Engineer: The target is a thioesterase family protein, with this sequence: MTPLNLGKLLGLTAVIDTRVSEDLVDANGHMSLPHYLTAGVRALWARANPLGLSDARQQDMSLFVSEQHGRYLSEMLLDDRYTAHPAFLNRSRRALHAATYIVDRTHERLACRIESVSIFVSTQTRRSIDFPPALARELDAVIREDRGLIDDPTLCEGLWRAAPA

The starting minibinder is: GFYIDERFSYDFDDRFLTIDIDYDRDDFRFDEEDFIEFLHYVVDPFYINAPLVYVRLYDDDKIVARFRFSFDDGLAFFDRDDLEDFFRR

Analyst: All structures and binding effects here are predicted from modelled interfaces, not measured.

Engineer: Take I4T+D5M. In the binder's first strand, Ile4 packs on target Leu33 and Tyr72, while Asp5 bonds to target His69 and Arg71. Could these edits cost the binder some grip?

Analyst: Yes, the predicted grip loosens, so the parent stays. No reliable pose emerges. Making a hydrophobic contact more polar and removing a salt bridge could each contribute.

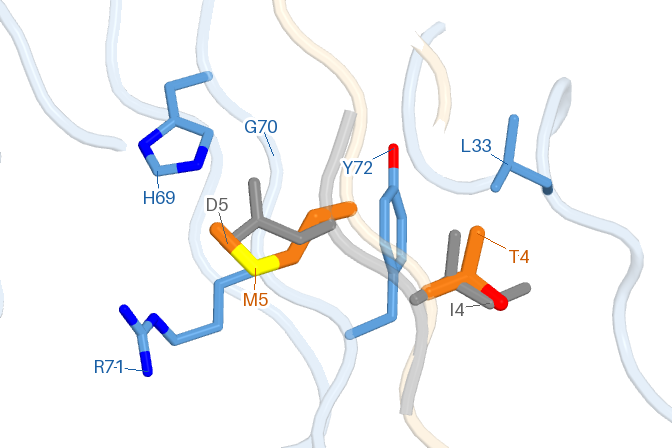
I4T+D5M near target Leu33, His69, Arg71 and Tyr72, with old side chains gray, new ones orange and target residues blue. In every panel, a dashed line is a polar contact in that particular model; the text goes by what most predictions agree on, which may be fewer bonds.

Engineer: I4V+D34E changes Ile4 again, plus Asp34, a residue in the binder's first helix with no steady contact. Does it improve recognition?

Analyst: Yes, predicted recognition improves, and this becomes the parent. Val4 keeps the packing and a backbone bond to target Tyr72. Glu34 reaches target Ser32 and hydrogen-bonds to the Leu33 backbone, perhaps anchoring the helix despite the like charge of target Asp26 nearby.

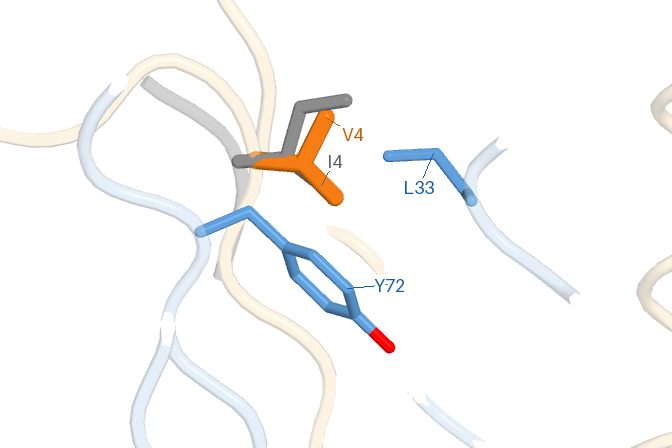
I4V beside target Leu33 and Tyr72.

Engineer: In S9R+V42I, the binder's strand Ser9 hydrogen-bonds to target Glu67, and its helix Val42 touches target Leu37. Claim: this design and the parent bind about equally. True or false?

Analyst: False; it is predicted to bind better, and both edits carry forward. Arg9 packs against Glu67 and forms a salt bridge, while Ile42 retains Leu37. Charge pairing is a plausible reason, though neither edit is tried alone.

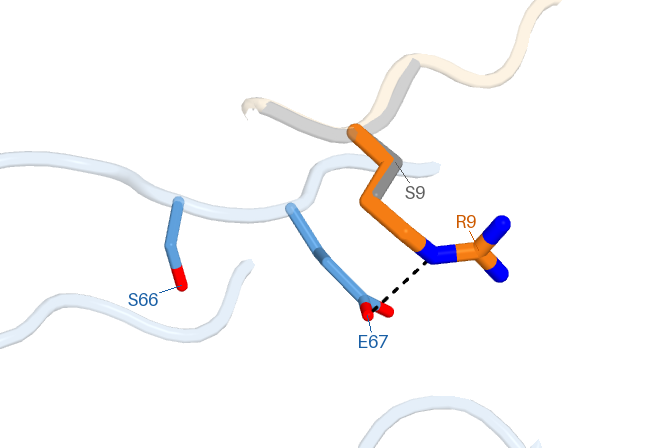
S9R beside target Ser66 and Glu67.

Engineer: Next is E6N+R7Q+F12Y. Binder Glu6 bonds to target Gln68 and Gly70, Arg7 rests on target His69, and loop Phe12 on target Phe64, Ser66 and Ile119. Keep or toss?

Analyst: Toss; predicted binding is far worse. Asn6 keeps the Gly70 backbone pairing and bonds to target Tyr72 but loses Gln68. Gln7 only grazes His69, and Tyr12 loses Ile119. These losses probably add up.

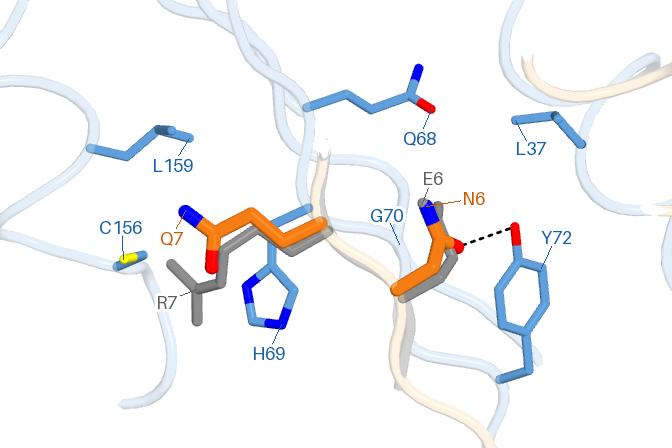
E6N+R7Q near target Gln68, His69, Gly70 and Tyr72.

Engineer: With F2Y+Y10F, binder loop Phe2 starts against target Arg71, while strand Tyr10 touches target Phe64 and pairs with the Ser66 backbone. Would you expect this to help engagement?

Analyst: No, it should hinder engagement greatly, so the parent stands. The pose becomes uncertain, and the contacts don't explain why adding one hydroxyl and removing another costs so much.

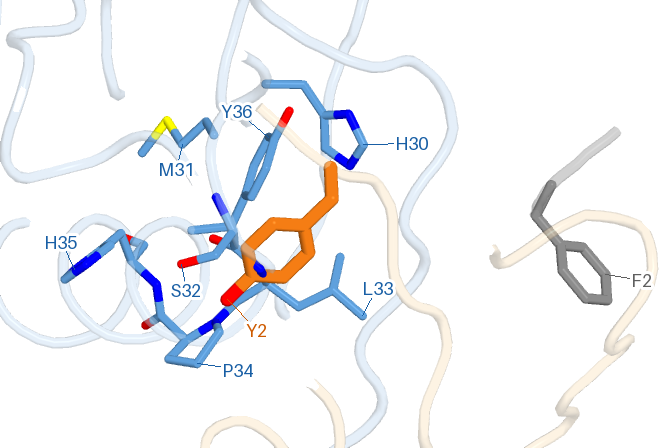
F2Y, laid onto the parent's pose, near target Ser32, Leu33 and Pro34.

Engineer: Y3W+F8R alters the binder's first strand. Tyr3 touches target Leu33 and Tyr72 through Ser74; Phe8 touches target Val65, Glu67 and Gln68. Could it weaken the grip?

Analyst: Yes, the modelled grip loosens, and the edits are dropped. Trp3 only brushes Tyr72 and loses its backbone bond there. Arg8 holds Gln68 but leaves Val65. The bulky indole may fit poorly, and a charge may not suit the spot beside Val65.

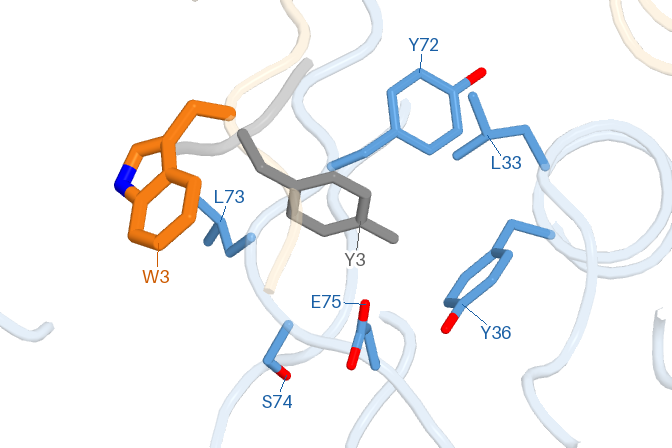
Y3W near target Leu33, Tyr72, Leu73 and Ser74.

Engineer: E6L+S70P replaces binder Glu6, with its bonds to target Gln68 and Gly70, and Ser70, in the binder's fourth strand without steady target contact. Is recognition improved?

Analyst: No, predicted recognition is far worse, and we keep the parent. There is no dependable pose. Leucine cannot make side-chain hydrogen bonds, and proline could disrupt the binder's own sheet; either might be responsible.

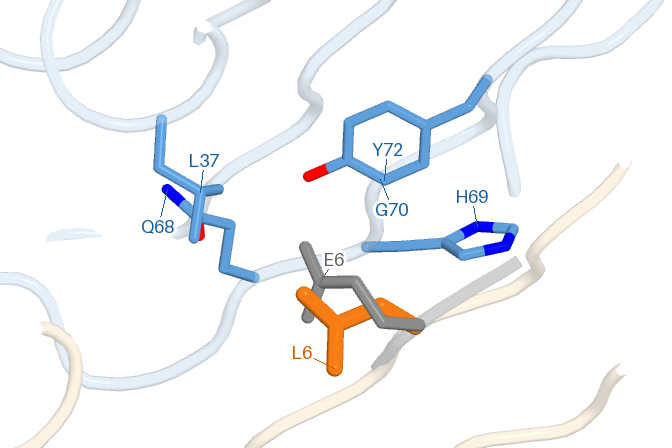
E6L near target Gln68, Gly70 and Tyr72.

Engineer: For V4H+Y10L, binder Val4 sits on target Leu33 and Tyr72, and binder Tyr10 by target Phe64 and Ser66. Is it true that this binds about as well as the parent?

Analyst: False; it is predicted to bind far worse and is discarded. The binder finds no clear placement. Like threonine earlier, histidine brings polarity to a hydrophobic patch, though the position 10 edit clouds that inference.

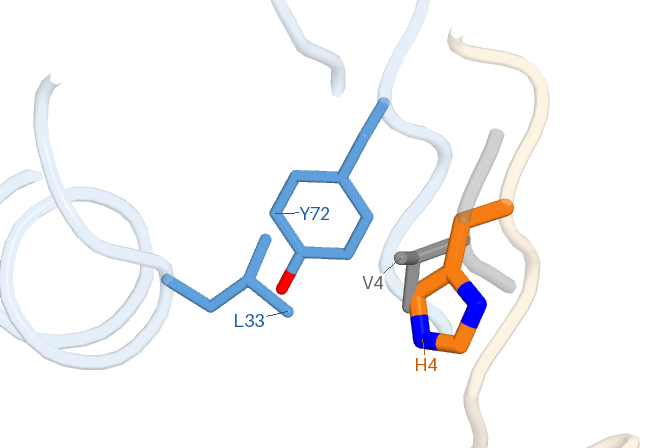
V4H beside target Leu33 and Tyr72.

Engineer: Y41E+P45I lies in the binder's first helix, where Tyr41 touches target Pro34 and Pro45 touches target Val41. Keep or toss?

Analyst: Keep; predicted binding improves, giving a new parent. Glu41 retains Pro34 and hydrogen-bonds to target Thr38. Ile45 spreads across target Leu37, Val41, Arg42 and Trp45. Broader packing may help, as may removing a helix proline.

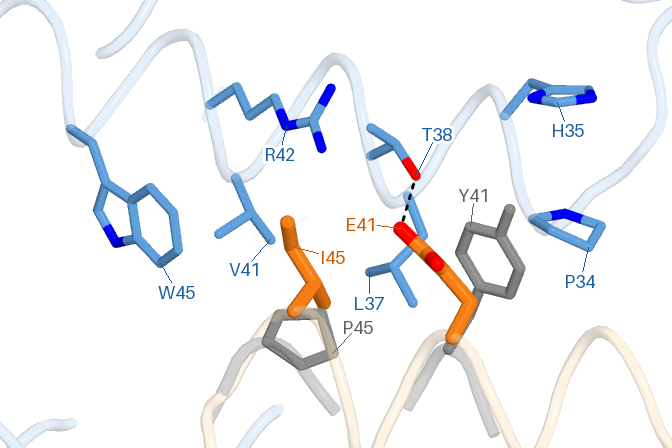
Y41E+P45I against target Pro34, Leu37, Thr38, Val41, Arg42 and Trp45.

Engineer: Binder Phe2 now touches target Leu33, Tyr72, Ser74 and Glu75. Should F2W help the binder engage?

Analyst: No, predicted engagement seems unaffected, so Phe2 stays. Trp2 shifts to target Arg71 and Leu73, and binder Tyr3 takes up Tyr72 and Ser74. This end appears able to trade one set of contacts for another.

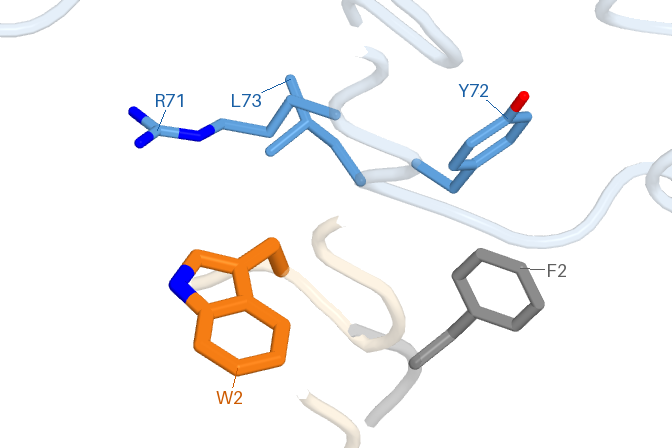
F2W near target Arg71, Tyr72 and Leu73, with the old binder laid onto the new pose.

Engineer: F2L+E41F changes that same Phe2, along with binder Glu41 on target Pro34 and Thr38. Could it cost some grip?

Analyst: Yes, the computed grip loosens, leaving the parent in place. Leu2 keeps the same partners, but Phe41 loses the Thr38 bond and binder Ile42 leaves target Leu37. The helix may sit less well, although the smaller Leu2 could also matter.

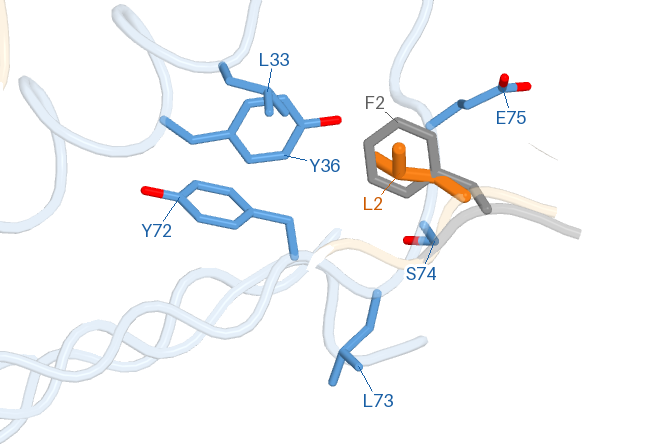
F2L near target Leu33, Tyr72, Ser74 and Glu75.

Engineer: In D5N+R88M, binder Asp5 engages target His69 and Arg71, while Arg88, in the second helix, skims target Asp26 and Asn28. Does recognition improve?

Analyst: No; predicted recognition is about the same, and neither edit is kept. Asn5 retains the His69 hydrogen bond without the salt bridge, and Met88 has no steady contact. That salt bridge therefore looks dispensable.

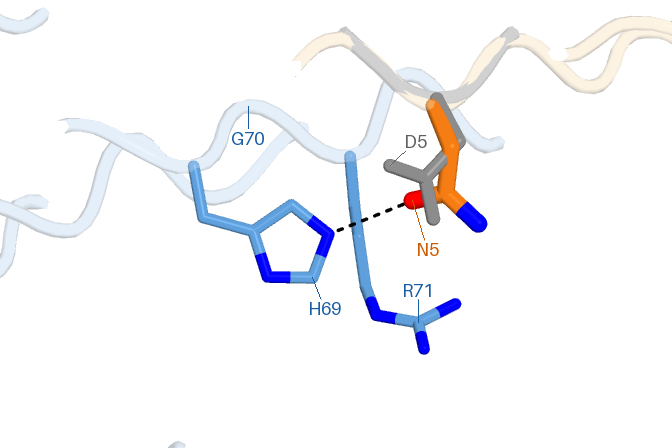
D5N near target His69, Gly70 and Arg71.

Engineer: Consider F8V+D13E+R88F. Binder Phe8 packs on target Val65 and Gln68, loop Asp13 grazes target Arg126, and Arg88 is again peripheral. Claim: it binds about like the parent.

Analyst: True, about equally by prediction, so the parent remains. Val8 loses Val65 but keeps its packing and backbone bond with Gln68; Glu13 and Phe88 touch little or nothing. Position 8 apparently needs no ring.

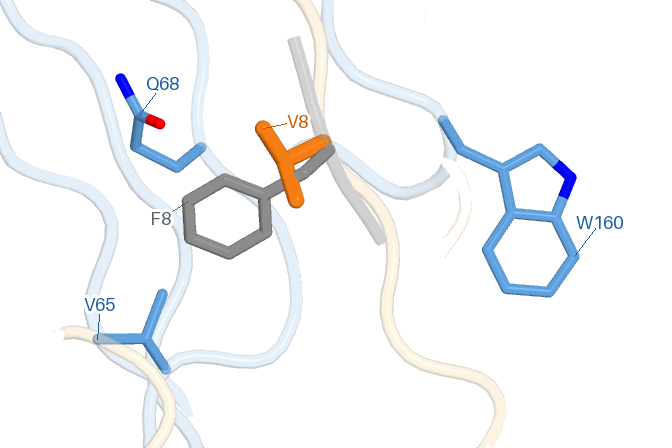
F8V near target Val65 and Gln68.

Engineer: F28Y changes a binder loop residue that hardly reaches target Leu33. Keep or toss?

Analyst: Keep; predicted binding improves, and this is the new parent. Tyr28 settles against Leu33, and binder Glu41 gains target Leu37. This lone edit earns the credit, perhaps because the hydroxyl suits a partly exposed edge and lets the ring sit closer.

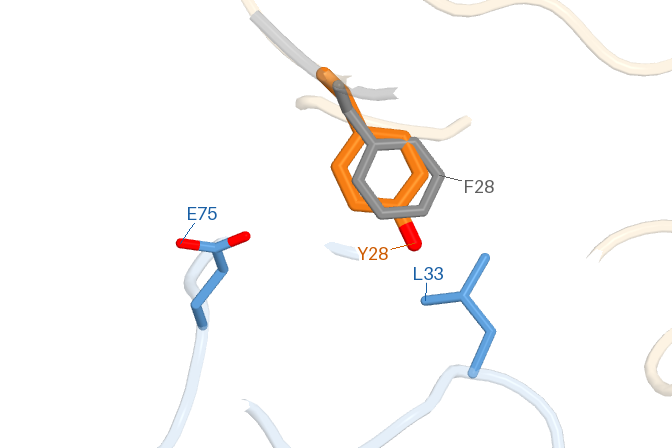
F28Y near target Leu33 and Glu75.

Engineer: In Y3I+Y10S+E41T, binder Tyr3 touches target Leu73, Tyr10 pairs with the target Ser66 backbone, and Glu41 meets target Pro34, Leu37 and Thr38. Would you expect it to help?

Analyst: No, modelled engagement barely changes, and the parent is retained. Ile3 adds target Ser74 and a Tyr72 backbone bond. Ser10 keeps its pairing, and Thr41 keeps its packing without the Thr38 bond. Gains may offset losses, but neither that bond nor the ring at 10 seems essential.

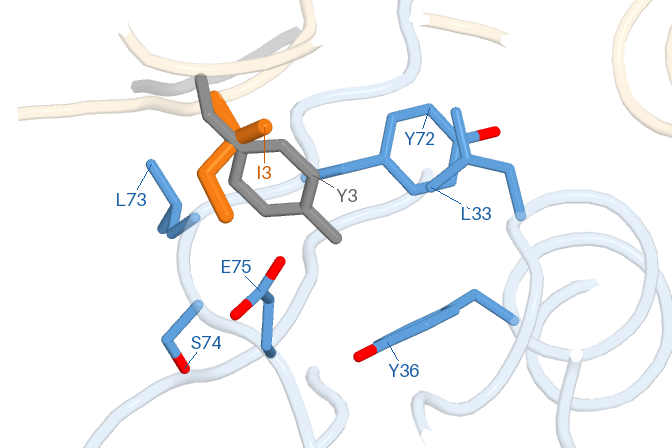
Y3I near target Tyr72, Leu73 and Ser74.

Engineer: F2I+E41D alters binder Phe2, currently on target Tyr72, and shortens that same Glu41. Could the grip suffer?

Analyst: Yes, the predicted grip loosens, so we drop it. Ile2 touches target Glu75 instead, Asp41 holds only target Pro34, and binder Ile42 loses target Leu37. As with F2L+E41F, lost helix packing and the missing ring at 2 are both candidate causes.

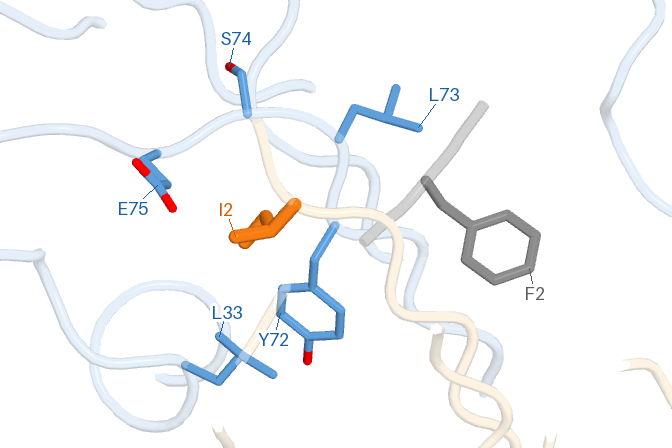
F2I near target Tyr72 and Glu75, with the old binder laid onto the new pose.

Engineer: With Y3L+E37D+F38L, binder Tyr3 starts on target Leu73. In the binder's helix, Glu37 grazes target Pro34, and Phe38 covers target Leu33, Pro34, Leu37 and Tyr72. Does recognition improve?

Analyst: Yes, predicted recognition improves, and the edits are kept. Leu3 pairs with the Tyr72 backbone and packs along target Leu73, Ser74 and Glu75. Asp37 stays marginal, and Leu38 touches only Pro34. The strand may seat better, but Ile3 made similar contacts without a net gain, so the cause remains open.

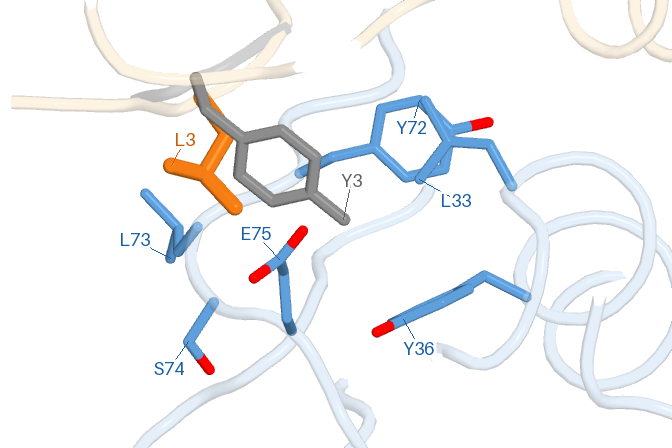
Y3L near target Tyr72, Leu73, Ser74 and Glu75.

Engineer: Which design is best overall?

Analyst: That last one, predicted to bind far better than the start. It carries Y3L+I4V+S9R+F28Y+D34E+E37D+F38L+Y41E+V42I+P45I, and its sequence is: GFLVDERFRYDFDDRFLTIDIDYDRDDYRFDEEEFIDLLHEIVDIFYINAPLVYVRLYDDDKIVARFRFSFDDGLAFFDRDDLEDFFRR

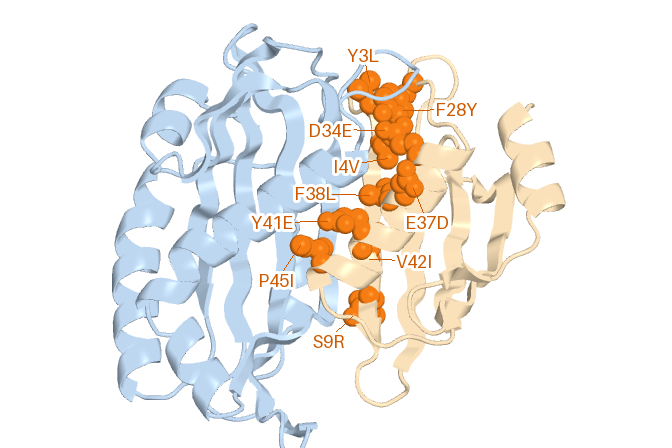
The final complex, with the target pale blue, the binder pale orange and side chains that differ from the start as orange spheres.

Engineer: What does this target want from a binder?

Analyst: The predictions favor a strand whose positions 3, 4, 6, 8 and 10 pair with the target backbone from Tyr72 to Ser66. Along it they favor leucine at 3, a small hydrophobe at 4, a hydrogen-bonding group at 5, glutamate at 6 for target Gln68, and arginine at 9 for target Glu67. Phenylalanine or tryptophan works at 2.

Beside the strand, they favor binder Tyr28 and Glu34 around target Leu33, glutamate or threonine at 41 by target Pro34, and hydrophobic side chains at 42, 45 and 46 over target Leu37 and Val41.

They disfavor designs with polar residues at 4, no glutamate at 6, phenylalanine or aspartate at 41, or the combinations Y3W+F8R and F2Y+Y10F. All these warnings come from combined edits, so blame on any single residue is tentative.